# Antibody Fv variants against a HigA-family antidote protein

The target was the addiction module antidote protein, HigA family, from Pseudomonadota.

Target sequence: MTRISNPPHPGETLREDVLPALGLTVTEAAAQLGVTRAALSRVLNGRAAISPEMALRIEGWLGIENGGRADLWLAEQLAYDLAQARAKGMPKVIRARA

Starting Fv, with heavy (HC) and light (LC) chains each numbered sequentially: VH: EVQLVESGGGLVQPGRSLRLSCAASGFTSRFSISNWVRQAPGKGLEWVSGIYPPASYTSYADSVQGRFTISRDNGKNSLYLQMNSLRAEDTALYFCAKYILFARNGISTWVWGQGTMVTVSS VL: QSELTQPRSVSGSPGQSVTISCTGSSSNIGGGEGVHWYQQHPGKAPKLLISGDNKRPSGVPDRFSGSKSGNTASLTISGLQAEDEADYYCQSSVYSTSSWVFGTGTDVTVL

Computed backbone of the complex, before any changes:
């Protein structure tokens, strides 16, 4: 997997790319995903992570062959979270000792 | 209309490197699936590598793993294939293919370029 | 990464039907991944003929149809015409990696 030095929050991908491609409003997308508009809005604006449950909802919504693989959405969230954590500096820990 | 144009092919010696480019024009989205497919002279189609949404998930055929790197630049609507440690069996016409997701009628489509020829020979 | 198995060649007279099989495994076709079919005339890039098992893109004649059952997909060309003489490839994804796998290709000859 190629690492991106500044990965976007996966909510940005949903807001900027997926919703426009589908021609859906936030309200319509939330209804289709089976979540509240507020819950979806927090993800779209990067204020909430994509949970495993949300990733499975996206998979059922888009389909595996159309970019909906839940594991890939969770991987994007992981890449974002790790990049943000690294930007704060490495934690101070002791190398493991046997 | 989406059009794809590959470039960067040529004649090179084994062990050398080449970088292929695929420029897209027309409507494109950052949420797209992009692939390199090759065809040796007189042979069938062979998938080489893909880059998938979301983000930049990449996958490679076993025959090129560790030698080839796929990448994209959405700002330039371009897809790349860095090919290192080239071998004679890499000789092929290299196509880029881009999957256009979510037509309003629910029909997705693939757009293919015309290909760029890579010849690896002494 | 295995190939999908197709017959090497099939032939038919104008107006007849031919069917091309494409056999894979549970890791690709049998895993629910959509099967795509491509037509390739000599010297040309492949052209998408069937998407997602059985959907025809705009501009593809209705004499082309696709189906899938278990680990096997099929392309049927009914009312065969001279311009259908070409190579045909099936393609699926490997379920776990999204990597592609192509069929071995089938040469269709119009007699």

All structures and outcomes described here were computed, and no binding was measured.

## Contacts around target Asp17 and the Ile64–Arg69 loop

The mutant HC p.Arg30His/LC p.Ser98Glu scored far below the starting design, which remained the parent. HC Arg30, in CDR-H1, had formed a salt bridge with target Asp17, and LC Ser98, in CDR-L3, had hydrogen-bonded to target Arg69. The mutant could not be placed reliably on the target, so its contacts were unknown. A mostly neutral histidine would be a poor salt-bridge partner, but either edit could have been responsible.

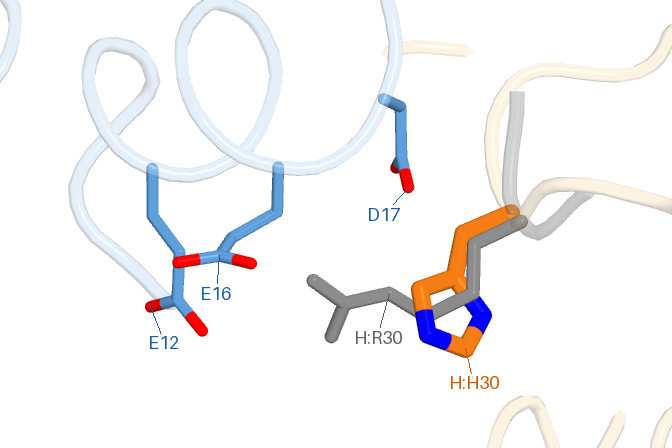
HC p.Arg30His is shown with the old side chain in gray, the new one in orange and target Glu12, Glu16 and Asp17 in blue. These views use one predicted model apiece and draw its polar contacts as dashes; a bond that most other predictions lack is treated as absent in the text.

HC p.Ser29Arg/p.Tyr99Asn/p.Phe102Ala ranked higher and became the parent. In CDR-H1, Arg29 lay against target Ala21, whereas serine had only grazed target Asp17. In CDR-H3, Asn99 replaced a marginal tyrosine contact with a hydrogen bond to target Asn66, while Ala102 gave up nearly all of the phenylalanine's packing with target Leu22, Leu62 and Asn66. HC Ile33 gained contact with target Glu65 and Gly67, and LC Glu33 with target Ile64. Removing bulky rings may have let the target loop settle closer, although no edit was tested alone.

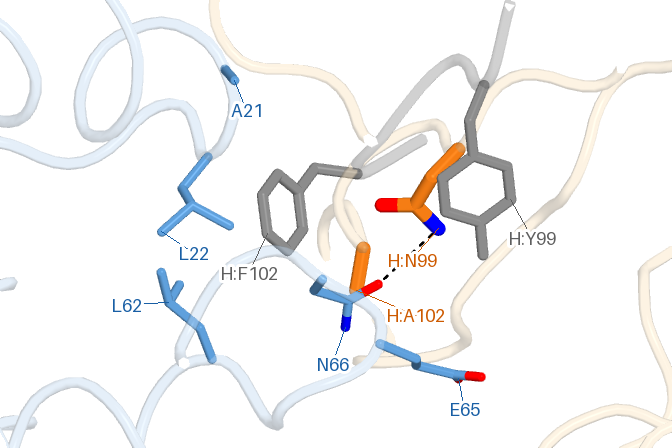
HC p.Tyr99Asn/p.Phe102Ala is shown with target Ala21, Leu22, Leu62, Glu65 and Asn66.

With HC p.Ile33Gln/p.Tyr57Val, the design scored below the parent and was set aside. HC Ile33 had rested along target Glu65, Asn66 and Gly67; glutamine instead hydrogen-bonded to the backbone of target Ile64. Val57, in CDR-H2, kept the tyrosine's contact with target Leu72. HC Arg29 left target Ala21, and LC Tyr95 switched its hydrogen bond from target Glu59 to Asp71. The new polar contacts may not have repaid the lost nonpolar packing.

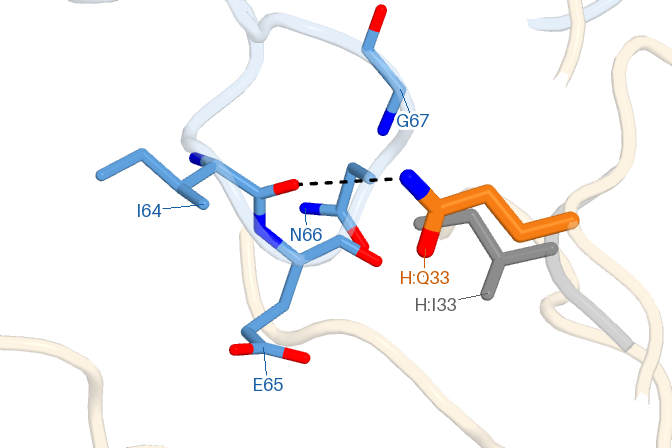
HC p.Ile33Gln is shown beside target Ile64, Glu65, Asn66 and Gly67.

HC p.Pro53Glu/LC p.Tyr95Ala ranked about level with the parent, which was kept. Proline and glutamate at HC 53 both merely brushed target Gly67 and Leu72. LC Tyr95 had hydrogen-bonded to target Glu59 and contacted target Ile64 and Arg69, whereas alanine kept only a faint contact with Ile64. HC Ile33 also lost its packing with target Glu65. The tolerance of these losses suggested that LC Tyr95 contributed less than its contacts implied.

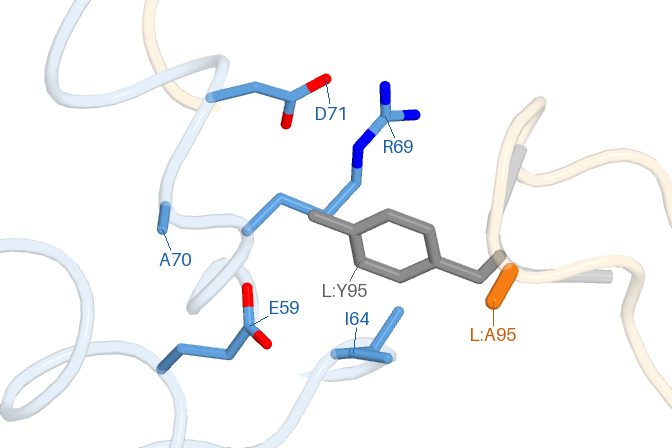
LC p.Tyr95Ala is shown with target Glu59, Ile64, Arg69, Ala70 and Asp71.

Combining HC p.Arg29Lys/p.Ser108Trp with LC p.Ser98Arg gave a mutant that ranked far lower, and the parent stood. HC Lys29 preserved the contact with target Ala21. HC Trp108 lay against target Asn66 without the serine's hydrogen bond, and HC Leu101 lost its contact there. LC Arg98 reached target Leu72 but replaced a hydrogen bond to target Arg69 with a close approach of like charges. Repulsion and the lost hydrogen bonds were plausible causes.

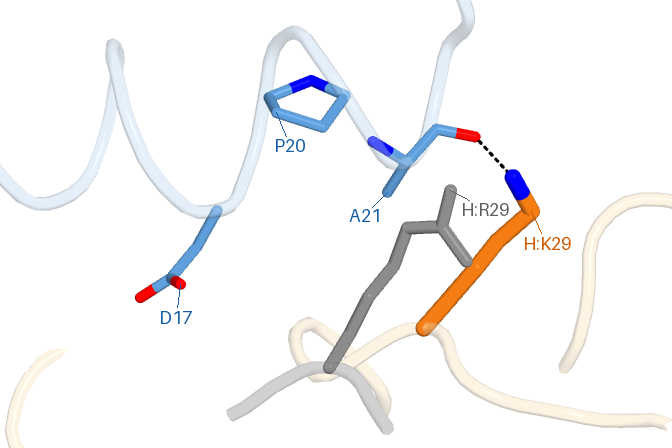
HC p.Arg29Lys is shown near target Asp17, Pro20 and Ala21.

HC p.Trp110Phe/LC p.Glu33Tyr left the ranking essentially unchanged and was not retained. HC Trp110 had only skimmed target Glu65, and phenylalanine made no lasting contact. In CDR-L1, Tyr33 met target Ile64 as glutamate had, while LC His36 lost a hydrogen bond to target Glu65. Both edited sites appeared tolerant of these side chains.

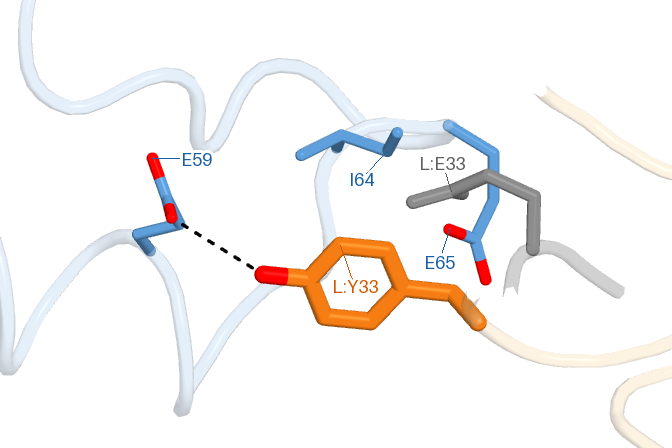
LC p.Glu33Tyr is shown with target Glu59, Ile64 and Glu65.

## The target Leu72–Glu76 helix and the surroundings of Glu65

HC p.Pro54Val/p.Asn99Lys scored above the parent and replaced it. Val54, in CDR-H2, covered the same target residues as proline: Leu72, Trp73 and Glu76. HC Lys99 kept the hydrogen bond to target Asn66 and added a salt bridge with target Glu65. HC Tyr52 gained hydrogen bonds to the backbone of target Gly68 and Arg69, and HC Pro53 met target Gly67 as HC Ile33 left it. Charge pairing, a less constrained CDR-H2, or both could have accounted for the gain.

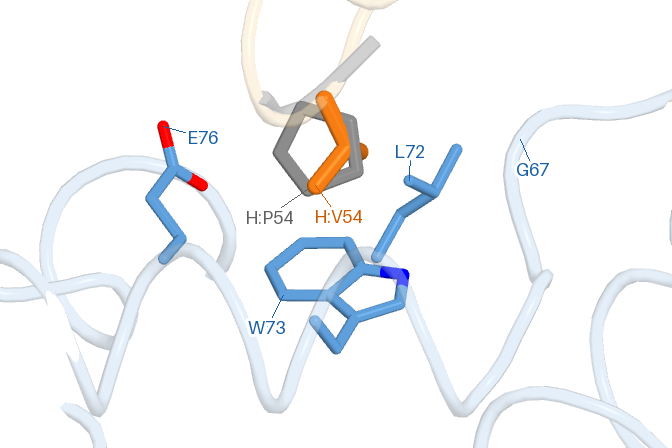
HC p.Pro54Val is shown against target Gly67, Leu72, Trp73 and Glu76.

The mutant HC p.Val54Arg/p.Ala55Tyr ranked far lower and was dropped. HC Arg54 formed a hydrogen bond with target Thr13 and a salt bridge with target Glu76, but abandoned target Leu72 and Trp73. HC Tyr55 likewise left target Leu72, reaching Met1, Ala75 and Glu76 instead, and HC Pro53 lost target Gly67. Close coverage of the hydrophobic helix face seemed to matter more than the new interactions around it.

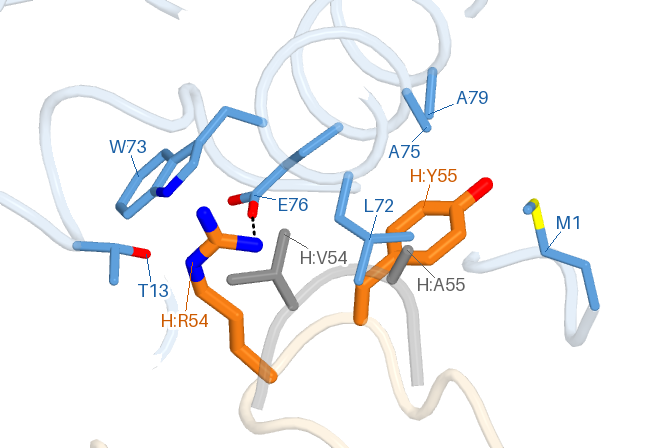
HC p.Val54Arg/p.Ala55Tyr is shown with target Met1, Thr13, Leu72, Trp73, Ala75 and Glu76, with the parent superimposed on the mutant's pose.

Introducing HC p.Ala102Val/LC p.Ser93Phe produced a design that ranked higher, and both edits were carried forward. HC Val102 remained at the fringe of target Ala21 and Leu22. LC Phe93 gave up the serine's hydrogen bond to target Glu65 but spread across both Ile64 and Glu65. Packing also appeared between HC Lys99 and target Glu65, HC Leu101 and target Val18, and HC Ile107 and target Leu62. Broader nonpolar contact probably outweighed the losses, which included a hydrogen bond from HC Arg104 to the backbone of target Gly23. The shares of the two edits could not be separated.

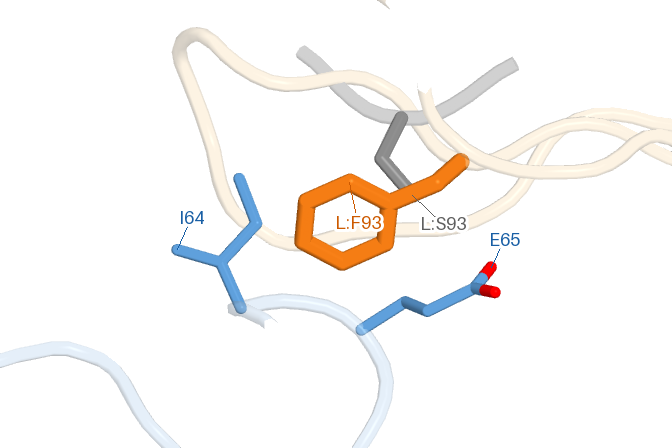
LC p.Ser93Phe is shown beside target Ile64 and Glu65.

HC p.Arg29Lys/p.Val54Ile/LC p.Glu33Met scored on a par with the parent and was not adopted. HC Lys29 contacted target Ala21, whereas arginine in this parent only grazed target Asp17. HC Ile54 retained target Leu72 and Trp73 and extended to Thr13 and Glu76. LC Met33 met target Ile64 and removed a negative charge near target Glu65, although HC Lys99 lost its packing with that glutamate. The contacts did not explain the lack of a net gain, but isoleucine appeared an acceptable substitute for valine.

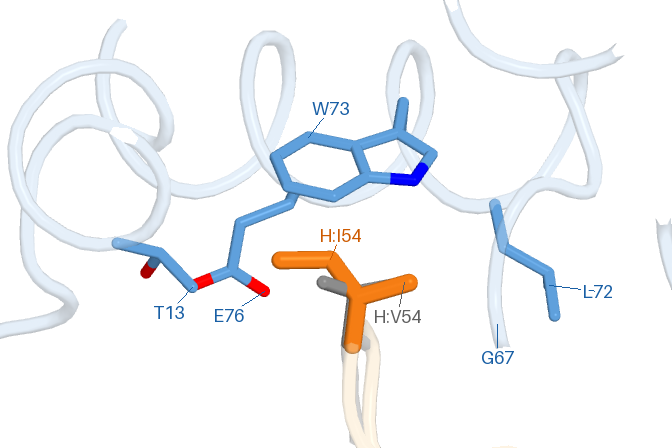
HC p.Val54Ile is shown with target Thr13, Gly67, Leu72, Trp73 and Glu76.

For HC p.Val54Tyr/p.Ala103Leu, the ranking was far lower, so the parent was kept. HC Tyr54 contacted target Glu76 in place of Leu72 and Trp73. HC Leu103 spread over target Leu22, Gly23 and Leu24 but lacked the alanine's main-chain hydrogen bond to the backbone of target Ala21. HC Ile33, Pro53 and Ile107 also lost packing. Either larger side chain may have pushed its loop out of a close fit.

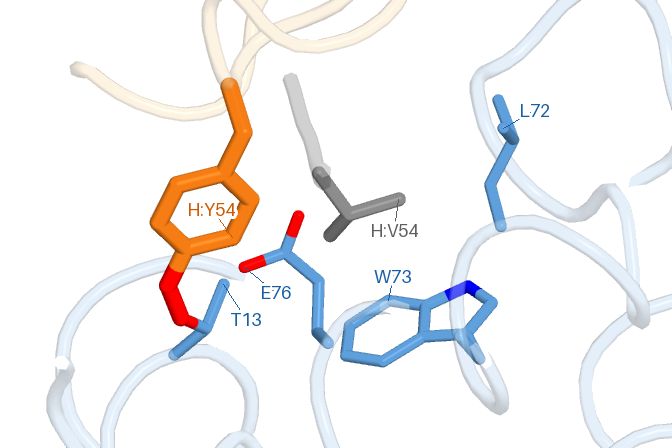
HC p.Val54Tyr is shown near target Thr13, Leu72, Trp73 and Glu76.

## The target surface around Val18, Leu22 and Leu62

HC p.Tyr57Ala/p.Leu101Asp/LC p.Ser98Met scored far below the parent and was discarded. HC Leu101 had covered target Val18, Ala21 and Leu22, whereas aspartate found no stable partner. Nearby, HC Ala103 lost its backbone hydrogen bond and HC Ile107 left target Leu62. HC Ala57 still touched target Leu72, and LC Met98 traded the hydrogen bond to target Arg69 for packing with Arg69 and Leu72. A carboxylate is costly to bury on a nonpolar patch, making HC Asp101 a likely, though unproven, contributor.

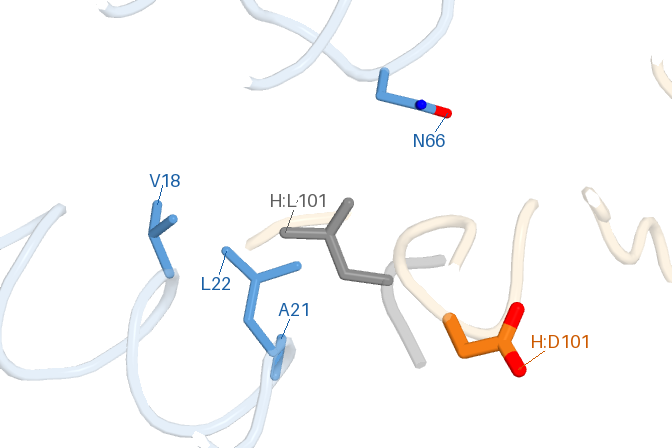
HC p.Leu101Asp is shown with target Val18, Ala21, Leu22 and Asn66.

The combination HC p.Tyr52Ile/p.Val54Gly/p.Ala103Gln ranked far lower and was not carried forward. HC Tyr52 had hydrogen-bonded to the backbone of target Ile64, Gly68 and Arg69 while lying against Gly67, Arg69 and Leu72. Isoleucine, which has no polar side-chain group, kept only glancing contacts. HC Gly54 lost the packing with target Leu72 and Trp73, and HC Gln103 lost the backbone bond to target Ala21 and scarcely reached Leu22. The decline may have reflected losses at all three sites.

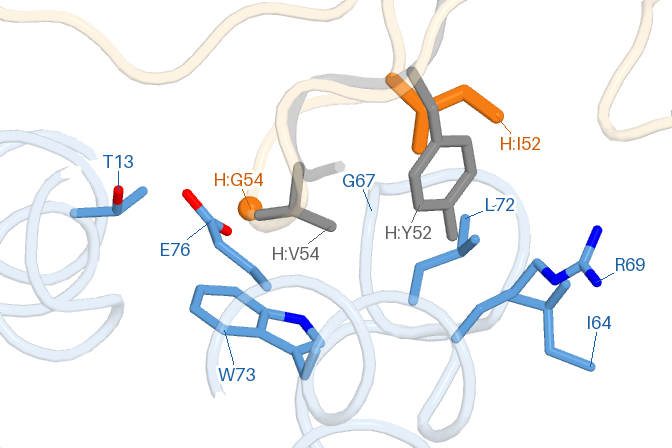
HC p.Tyr52Ile/p.Val54Gly is shown with target Thr13, Ile64, Gly67, Arg69, Leu72, Trp73 and Glu76.

With HC p.Ile107Glu/LC p.Gly34Gln, the Fv scored below the parent, which stayed in place. HC Ile107 had leaned on target Leu62, but glutamate made no persistent contact, and HC Leu101 shifted from target Val18 to Asn66. LC Gln34, like glycine, hardly engaged target Glu65, and LC Glu33 lost its packing there. The result was consistent with a preference for nonpolar side chains opposite target Leu62.

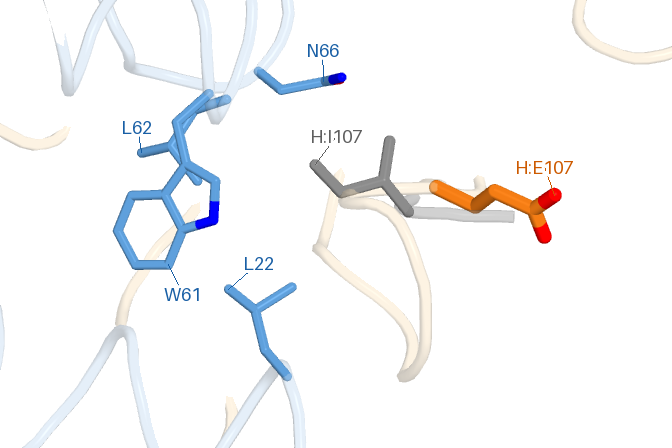
HC p.Ile107Glu is shown near target Leu22, Trp61, Leu62 and Asn66.

## CDR-H2 and CDR-L3 on the target loop

HC p.Tyr52Thr/LC p.Tyr95Asn ranked far lower than the parent and was set aside. The edits removed the HC tyrosine that bonded to the target loop's backbone and the LC tyrosine that rested on target Ile64. The prediction gave no dependable binding geometry, so new contacts could not be assigned. Threonine has a hydroxyl but was probably too short to stand in for HC Tyr52.

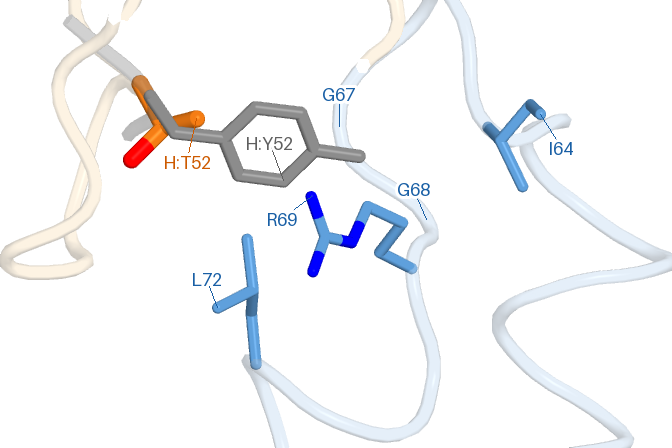
HC p.Tyr52Thr is shown with target Ile64, Gly67, Gly68, Arg69 and Leu72, with the mutant superimposed on the parent's pose.

Pairing HC p.Tyr52Val with LC p.Tyr95Phe yielded a mutant that scored far below the parent, and neither edit was kept. HC Val52 lost the backbone hydrogen bonds and only brushed target Leu72, while LC Phe95 no longer held target Ile64. HC Ile33, Pro53 and Lys99 lost packing along the same loop, and a new salt bridge from HC Arg104 to target Glu28 did not compensate. Because an earlier parent had tolerated alanine at LC 95, the loss of HC Tyr52 was the likelier cause.

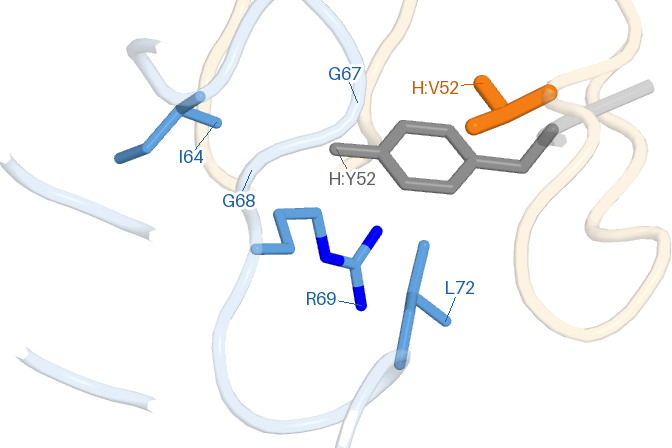
HC p.Tyr52Val is shown beside target Ile64, Gly67, Gly68, Arg69 and Leu72.

HC p.Tyr57Leu/LC p.Phe93Ile/p.Tyr95Lys ranked far lower, leaving the parent unchanged. HC Leu57 maintained the contact with target Leu72. LC Ile93 kept target Glu65 but not Ile64, and LC Lys95 also let go of Ile64. HC Leu101 and Ile107 lost target Val18 and Leu62, respectively. Uncovering target Ile64 while CDR-H3 loosened offered a plausible explanation.

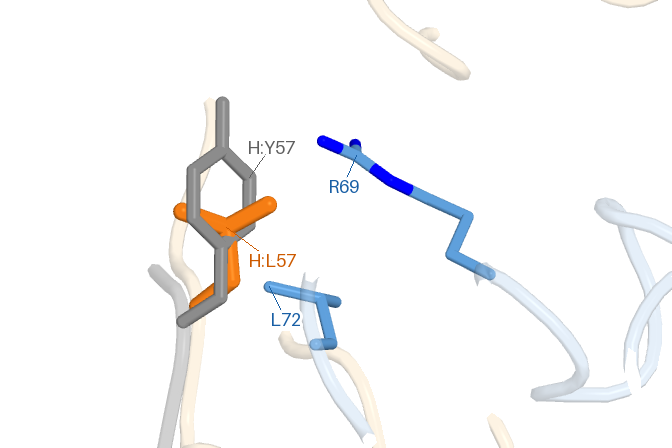
HC p.Tyr57Leu is shown with target Arg69 and Leu72.

## The whole interface

The best design overall carried HC p.Ser29Arg/p.Pro54Val/p.Tyr99Lys/p.Phe102Val and LC p.Ser93Phe. It scored far above the starting Fv, and its interface was predicted with confidence.

Sequence of this design: VH: EVQLVESGGGLVQPGRSLRLSCAASGFTRRFSISNWVRQAPGKGLEWVSGIYPVASYTSYADSVQGRFTISRDNGKNSLYLQMNSLRAEDTALYFCAKKILVARNGISTWVWGQGTMVTVSS VL: QSELTQPRSVSGSPGQSVTISCTGSSSNIGGGEGVHWYQQHPGKAPKLLISGDNKRPSGVPDRFSGSKSGNTASLTISGLQAEDEADYYCQSFVYSTSSWVFGTGTDVTVL

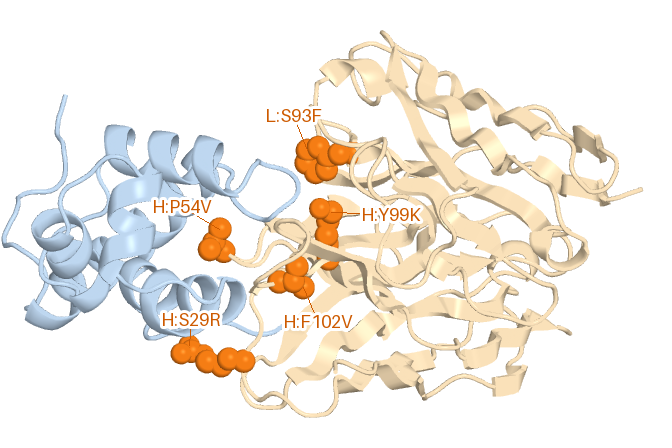
The whole complex is shown with the target in pale blue, the Fv in pale orange and the side chains that differ from the start as orange spheres.

The predictions favored a binder that held the target's Ile64–Arg69 loop with well-placed polar groups. These were HC Tyr52 at the loop backbone, HC Lys99 at target Glu65 and Asn66, and small serines at HC 108 and LC 98 for target Asn66 and Arg69. HC Ile33 and the aromatic LC Phe93 supplied packing along the same loop.

On the flanking helices, the predictions favored nonpolar side chains: valine or isoleucine at HC 54 against target Leu72 and Trp73, HC Leu101 against target Val18, Ala21 and Leu22, and HC Ile107 against target Leu62. Small residues at HC 55 and 103 accompanied backbone hydrogen bonds. HC Phe31 spanned target Thr13, Val18, Leu62, Gly67 and Trp73, but was never varied.

Lower-ranked designs replaced HC Tyr52, put arginine, tyrosine or glycine at HC 54, placed acids at HC 101 or 107, or enlarged HC Ala103, HC Ser108 or LC Ser98. Replacements of HC Tyr57 also occurred only in lower-ranked mutants, despite retaining contact with target Leu72. New peripheral salt bridges did not rescue designs that lost central contacts. Because every mutant combined edits, these preferences remained inferences about predicted binding.